A methionine sits on a loop of our target, a putative ester cyclase from Mycobacteriales, and the starting nanobody gathers around its flexible, oily side chain.

The target sequence: MNDNVEARLVQRAVAALNGGDIDAYLEAFALDCLRWVSGLDVPFTVPDIRENLSQLFAAFDRLQLHEDLLFGGDGHVCARWTLSGIHTGEYGGIAPTHREIAVETCEVYTFTGGKVTECHVYGETMSLFNQLSGSTHD

The starting binder: QLQLVESGGGLVQAGGSLRLSCTASGSFDNMGWFRQGPGKEREFVAVIEKIPGITYYVDSVKGRFTISRDNAKNTLYLQMNSLKSEDTAVYYCAAFVFELLAKVYWGKGTRVTVSS

Structure prediction before any mutation:
């Protein structure tokens, strides 16, 4: 199987993130990278991403981003992730619940010059909230 | 800049009603109400999705509070009925996305005081 260099870059970045190294993760991103998330019409900047990741690691024990599917082509990487952890700190205005989470997302990374310049995130925008608040859809 | 402005707070006797409003300067998919009572942590009260309009409530307010929104006016409402002294709090309008990288926009809050 031919390896895709951008797919390997995303995999290495996420491996660094799973080791708690936010700076190493962000090395894959251009300084002017924009992250687009459903439900907001204003993108996240690299400083926003850094701050939010720091808050996420402070609020969740055993935080891990699991690769469910990942492939690359034509300057893009598409990945499905499952984020797992235990809610032990305040996050998004919600006090610690000690619940285990499993949040699924699909992310598309766009590369220019060997760096991610855009990231588009797709998924159910209420998934984490529902898991933390005790609301269910069953 | 994105702004959330709450109104409708005040002093009310137990058993009474209030309606809170929140006007947003932009469109958000998920909006809600949180509250912080004296000496307590901020807690979730009610959340509503833009489409299909699914609502979520903390157990302590179910059957008493109703969240709704007017998407054309970017306005969120909380109808609070059968108020109890434990509902006394500063109520915050929030707009948010909860996913890998959460972003929450908060209003300044509106005070609700329920006298027994």
């Amino acid at each position: 199987m031919n390896d895709n260099v951008e797919a390997r870059l995303v995999q290495r970045a996420v491996a660094a993130l799973n080791g708690g190294d936010i700076d190493a993760y962000l090395e894959a991103f251009a300084l002017d990278c924009l992250r687009w998330v459903s439900g907001l019409d204003v993108p996240f900047t690299v400083p926003d991403i850094r701050e939010n990741l720091s808050q996420l690691f402070a609020a969740f024990d055993r935080l891990q981003l699991h690769e469910d599917l990942l492939f690359g082509g034509d300057g893009h990487v598409c990945a499905r992730w499952t984020l797992s952890g235990i809610h032990t700190g305040e996050y998004g205005g919600i006090a610690p619940t000690h619940r285990e989470i499993a949040v699924e997302t699909c992310e598309v990374y766009t590369f220019t010059g060997g760096k991610v310049t855009e990231c588009h995130v797709y998924g159910e925008t209420m998934s984490l909230f529902n898991q933390l608040s005790g609301s269910t859809h069953d | 800049q994105l702004q959330l402005v709450e109104s409708g707070g005040g002093l009310v006797q137990a058993g009474g009603s209030l309606r809170l409003s929140c006007t947003a300067s932009g469109s958000f998919d998920n909006m809600g109400w949180f509250r912080q009572g004296p000496g307590k942590e901020r807690e979730f009260v009610a959340v509503i999705e833009k489409i299909p309009g699914i609502t979520y409530y903390v157990d302590s307010v179910k059957g008493r509070f109703t969240i709704s929104r007017d998407n054309a006016k970017n306005t969120l409402y909380l109808q609070m009925n059968s108020l109890k002294s434990e509902d006394t709090a500063v109520y915050y309008c929030a707009a948010f996305v909860f996913e890998l990288l959460a972003k929450v926009y908060w209003g300044k809050g509106t005070r609700v005081t329920v006298s027994s």

Every structure and binding effect here comes from computation, not measurement. Residues are numbered sequentially along each chain, without an antibody scheme, which makes that methionine M126. Each candidate is built on, and compared with, the best design so far: the template.

The first mutation is L to I at position 100, where the leucine touches the target's L56, L65 and L83. It is worth a look, because it improves predicted binding. Isoleucine keeps L83 and trades the others for target T105, so its branched shape may fit better against these strand residues. This becomes the template.

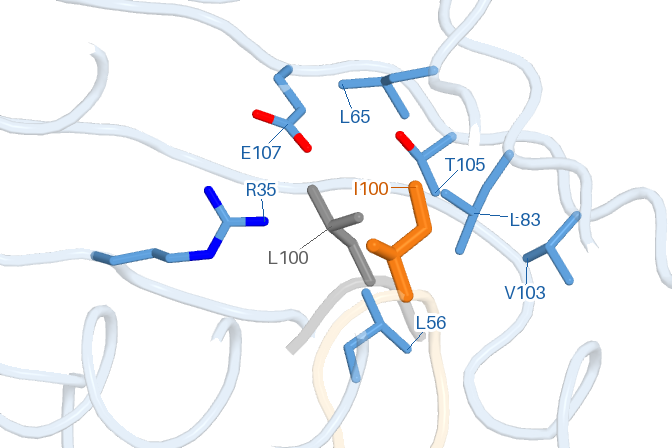
L to I at position 100 near target L56, L65, L83 and T105, with the old side chain gray, the new one orange and the target's residues blue. Dashes in these pictures mark polar contacts in a single prediction; only those that persist from model to model count as bonds in the text.

Next is D to G at position 29, which rests on target G39 and shares a backbone hydrogen bond with it. Modeling suggests that the binder retains about the same affinity. Glycine only grazes target L40, but a new salt bridge from binder E99 to target R35 may compensate. The template stays.

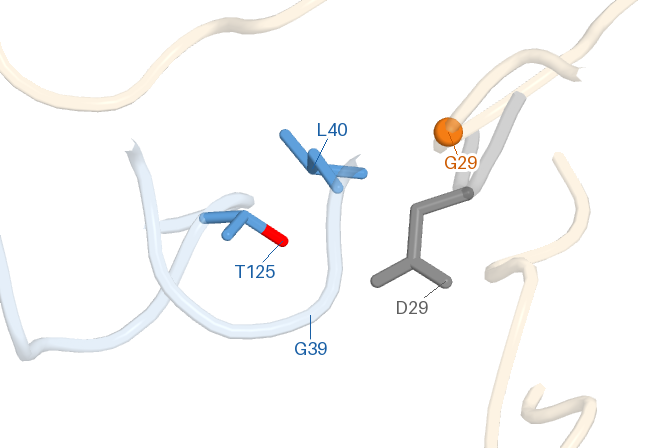
D to G at position 29, beside target G39 and L40.

Binder N30 hydrogen-bonds to target T125 and leans on M126. When you put N to L at position 30 into the binder, predicted affinity falls. No reliable bound structure emerges, though leucine's inability to make that hydrogen bond is a plausible cause.

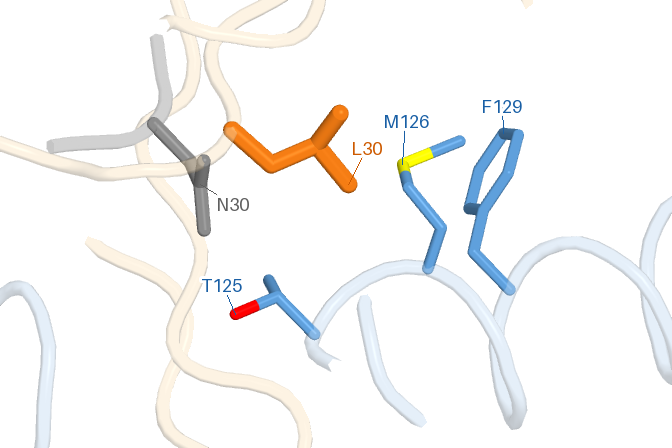
N to L at position 30, with target T125, M126 and F129.

Another change to that contact with target T125 and M126: N to W at position 30. The predicted effect on the binder's hold: looser. The binding arrangement is again uncertain, and tryptophan may simply be too bulky here. Asparagine stays.

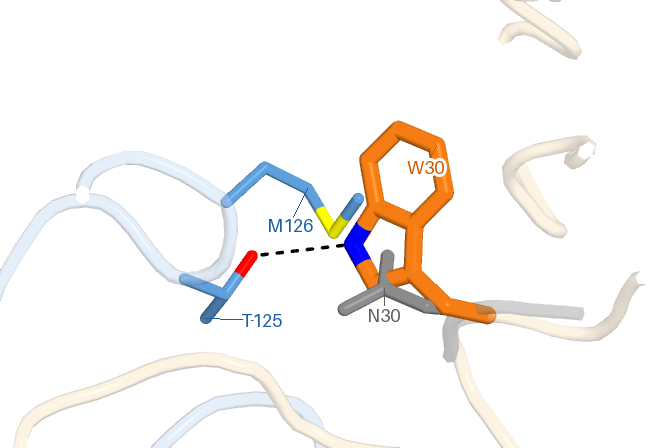
N to W at position 30, with target T125 and M126.

F to Y at position 28 adds a hydroxyl to a ring lying against target L40. One would expect this candidate to bind about as tightly as the template. Tyrosine makes the same contact, its hydroxyl apparently adding nothing, and is not kept.

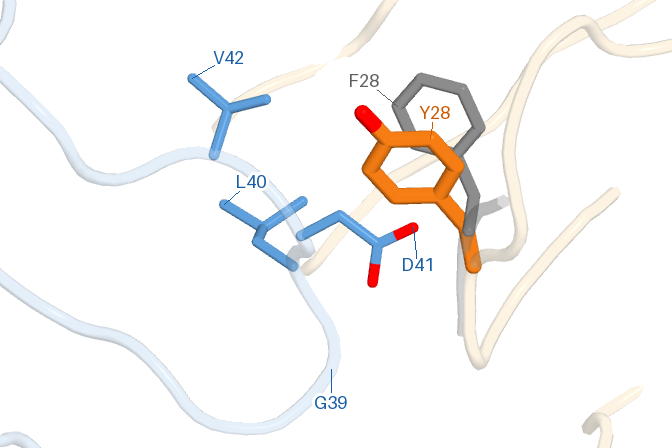
F to Y at position 28, along target G39, L40, D41 and V42.

F to G at position 28 takes that ring away from target L40 altogether. This is worth a look, because predicted binding hardly moves. Glycine finds no lasting partner, while binder E99 pairs with target R35 and binder L101 reaches target I49. The ring seems dispensable, but the template is unchanged.

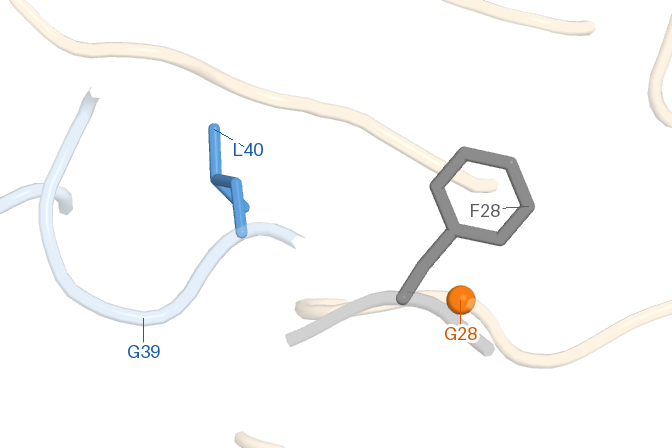
F to G at position 28, near target G39 and L40.

N to Y at position 30 returns to the asparagine that meets target T125 and M126. Modeling suggests that the binder loses affinity. Tyrosine touches both and still hydrogen-bonds to T125, but binder V47 and E49 leave M126, and binder F98 loses a backbone bond to T125. The larger ring probably displaces its neighbors, so a hydrogen bond alone seems insufficient.

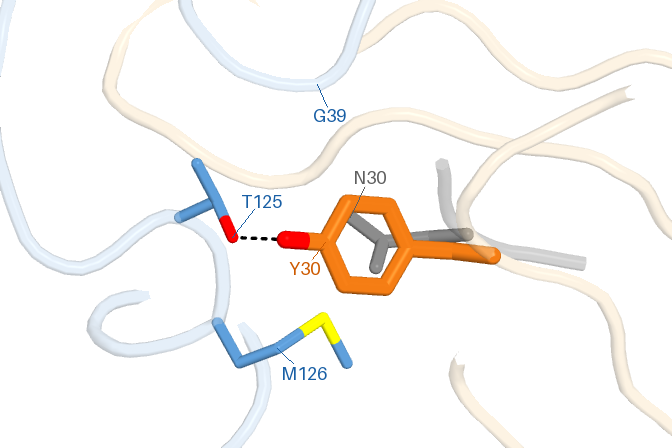
N to Y at position 30, with target G39, T125 and M126.

Binder F96 also presses on target M126. When you introduce F to S at position 96, predicted affinity falls sharply. There is no trustworthy complex to inspect, but small, polar serine is likely a poor substitute for an aromatic face against methionine.

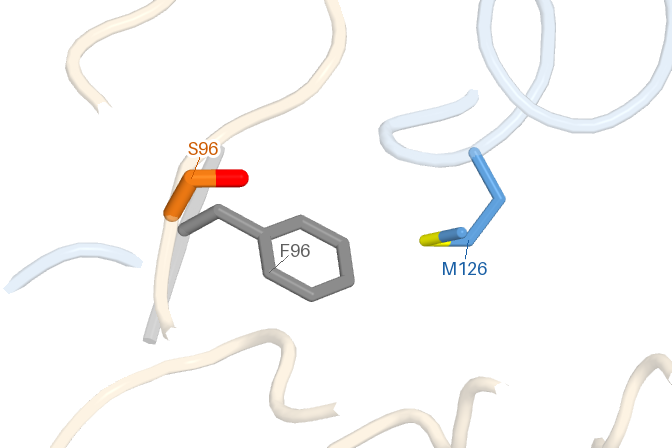
F to S at position 96, next to target M126.

Now a combined change: E to I at position 49, E to D at position 99 and A to K at position 102. On the target, the first glutamate touches M126, the second touches E124 and T125, and the alanine sits against Y91, its backbone bonding to N52 and Y91. The predicted hold: far looser. The binder cannot be placed with confidence, and no single mutation can be blamed. None is kept.

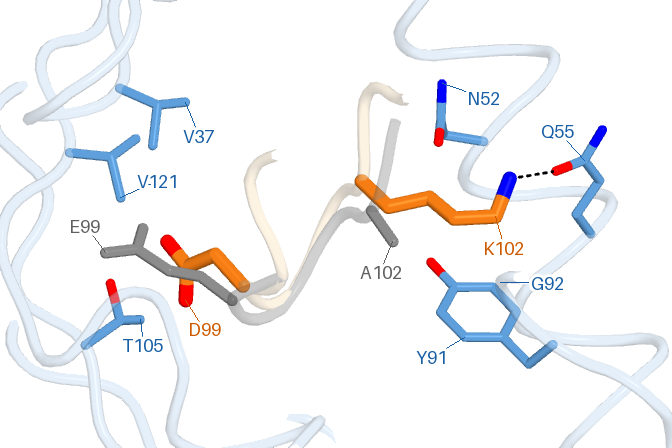
E to D at position 99 and A to K at position 102, near target N52, Y91 and G92.

The next candidate combines E to S at position 99, L to Y at position 101 and A to L at position 102. The glutamate and alanine have the contacts just described, and the old leucine touches target R35, F44, N52 and L53. One would expect tighter binding than the template's.

S99 makes a backbone bond with target T125, and L102 covers target Y91 and G92. Y101 lies against target V37, F44 and V121 and hydrogen-bonds to R35 and E107. A ring with a polar tip plausibly suits that partly oily, partly charged patch, though the gain belongs to the mutations as a set. All three enter the template.

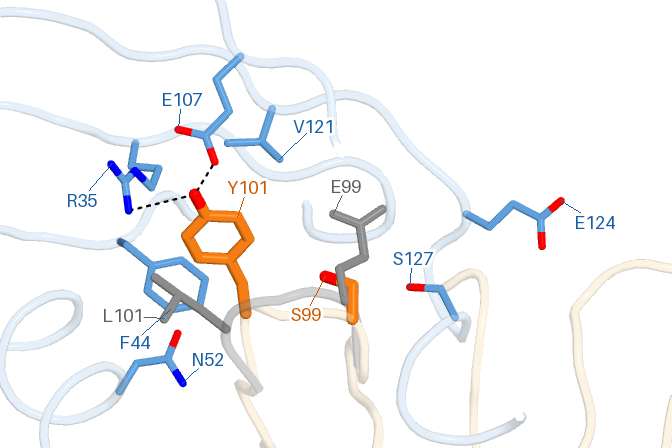
L to Y at position 101 and E to S at position 99, with target R35, F44, E107 and E124.

Then come S to Y at position 27, S to G at position 99 and I to D at position 100. On the target, the old residues respectively brush D41, bond to the T125 backbone, and nestle against L83, V103 and T105. The combination is worth a look, because it impairs predicted binding. Y27 has no stable contact and G99 keeps the backbone bond. D100 puts a negative charge near target E107, which loses its bond to binder Y101. Repulsion is a reasonable suspect, though it is not tested alone.

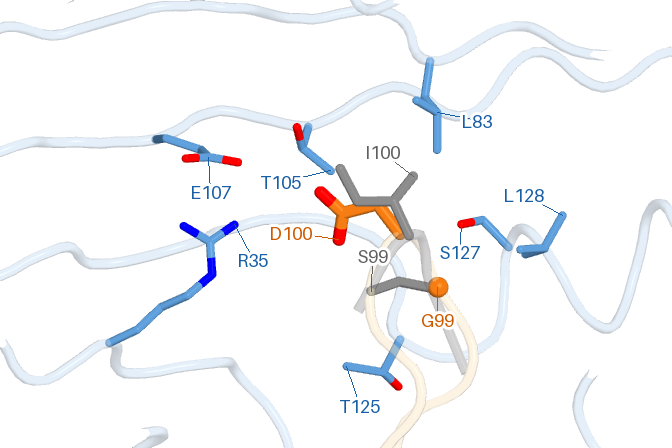
I to D at position 100 and S to G at position 99, with target L83, T105, E107 and T125.

N to L at position 30 comes up again on the current template, where asparagine still engages target T125 and M126. Modeling suggests a loss of affinity. Leucine keeps M126 but lacks the T125 hydrogen bond, and binder F96 and Y56 slip off target M126 and N130, respectively. New contacts elsewhere apparently fail to make up the difference.

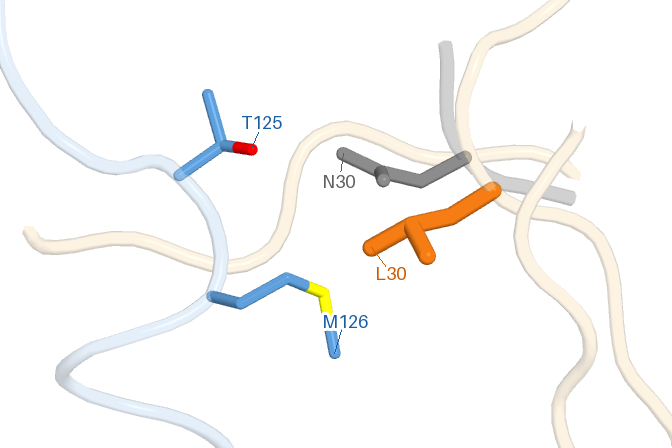
N to L at position 30, beside target T125 and M126.

Binder L102 lies over target Y91 and G92. When you make the mutation L to Q at position 102, computed affinity drops. Glutamine keeps only Y91, and binder S99 loses its backbone bond to target T125. A nonpolar side chain seems to suit this loop better.

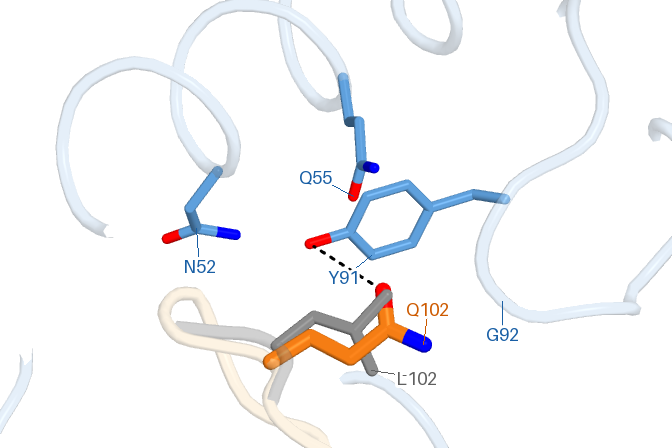
L to Q at position 102, with target N52, Y91 and G92.

The next change: V to S at position 47, where valine meets target F129. The modeled grip: looser. Serine merely skims target M126, and binder Y56 loses its hydrogen bond to target N130. Taking an oily partner from F129 is the likely cost, and valine stays.

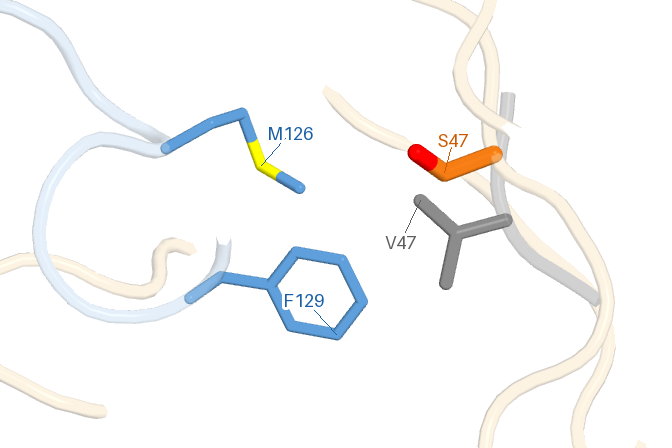
V to S at position 47, with target M126 and F129.

K to R at position 103 replaces a lysine that runs along target L40 and F44 and forms a salt bridge with D48. One would expect this candidate to bind more tightly. Arginine preserves all of that and adds hydrogen bonds to the target backbone at V42 and P43, probably because its broad tip offers more donors. It joins the template.

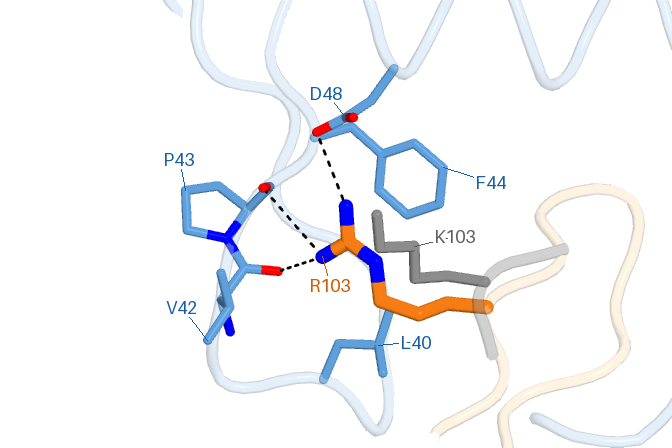
K to R at position 103, among target L40, V42, P43, F44 and D48.

Binder F98 is surrounded by target Y91, G92, I94, L128, F129 and L132, and its backbone bonds to the target's at T125 and S127 through F129. F to G at position 98 deserves a look, because it severely impairs predicted binding. Glycine makes only glancing contact with target V37, S38 and T125. The ring likely both fills a hydrophobic pocket and holds the backbone in position.

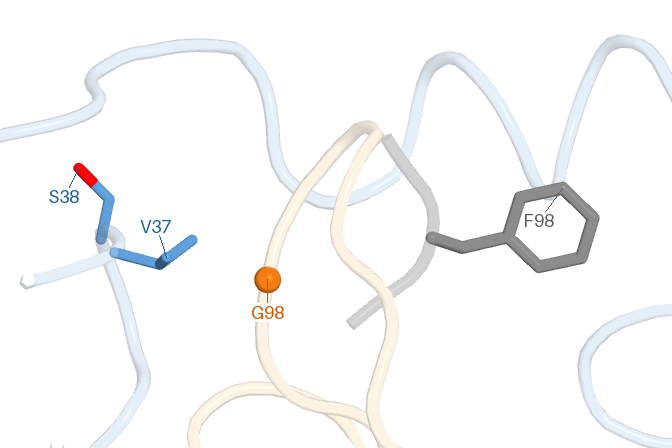
F to G at position 98 near target V37 and S38, with the old binder laid onto the new pose.

V to L at position 97 lengthens a side chain tucked against target G39, L40 and T125. Modeling suggests that affinity declines. Leucine swaps G39 for target V37, while binder N30, F44 and Y56 lose their hydrogen bonds to the target. The extra bulk may nudge the binder out of place, and the template keeps valine.

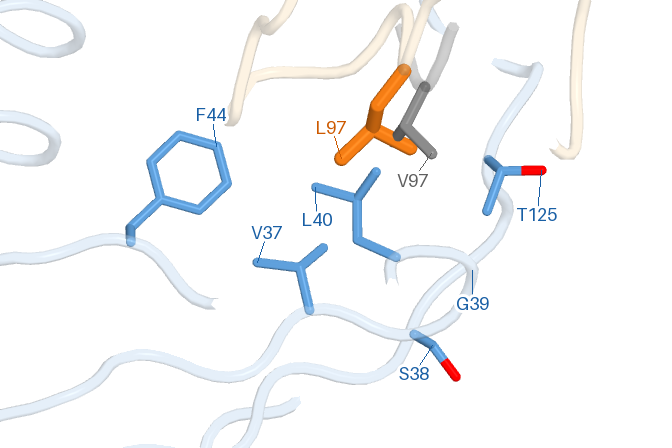
V to L at position 97, with target V37, G39, L40 and T125.

Binder Y101 hydrogen-bonds to target R35 and E107 and touches V37, F44 and V121. When you put in Y to W at position 101, predicted affinity rises. Tryptophan gives up the R35 hydrogen bond but keeps the one to E107, and also reaches the target helix at I49, N52 and L53. The backbone of binder L102 gains a bond to N52 as well. The larger ring probably fills the pocket better while still supplying a donor, and it is kept.

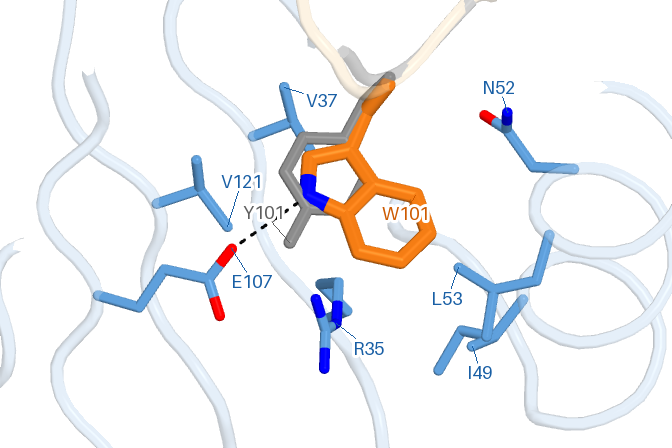
Y to W at position 101, among target R35, I49, N52, L53 and E107.

That candidate is the best overall, with a confidently modeled interface and far better predicted binding than the start. It carries S99, I100, W101, L102 and R103, all in the nanobody's third binding loop.

Its sequence: QLQLVESGGGLVQAGGSLRLSCTASGSFDNMGWFRQGPGKEREFVAVIEKIPGITYYVDSVKGRFTISRDNAKNTLYLQMNSLKSEDTAVYYCAAFVFSIWLRVYWGKGTRVTVSS

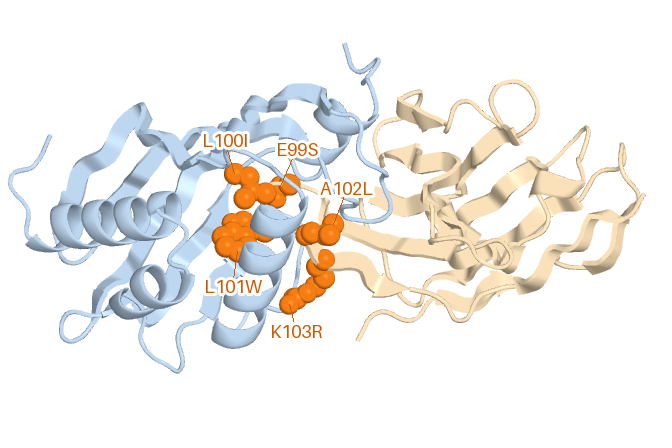
The whole final complex, with the target pale blue, the binder pale orange and side chains that differ from the start as orange spheres.

So what does this target want? The predictions favor aromatic anchors on the binder: F96 against target M126, F98 among target Y91, I94 and F129, and W101 spanning oily surface while bonding to target E107. Around them, they favor nonpolar side chains of fitting shape, with valine at binder positions 47 and 97, isoleucine at 100 and leucine at 102. The preferred polar contacts are a compact asparagine at 30 for target T125 and an arginine at 103 for target D48 and the nearby backbone. Binder S99 bonds through its backbone, and its own contribution is never isolated.

Binder positions 28 and 29 appear tolerant. Elsewhere, the predictions argue against stripping the rings from 96 or 98, adding bulk at 30 or 97, making 47 or 102 polar and, more tentatively, placing an acid at 100 beside target E107.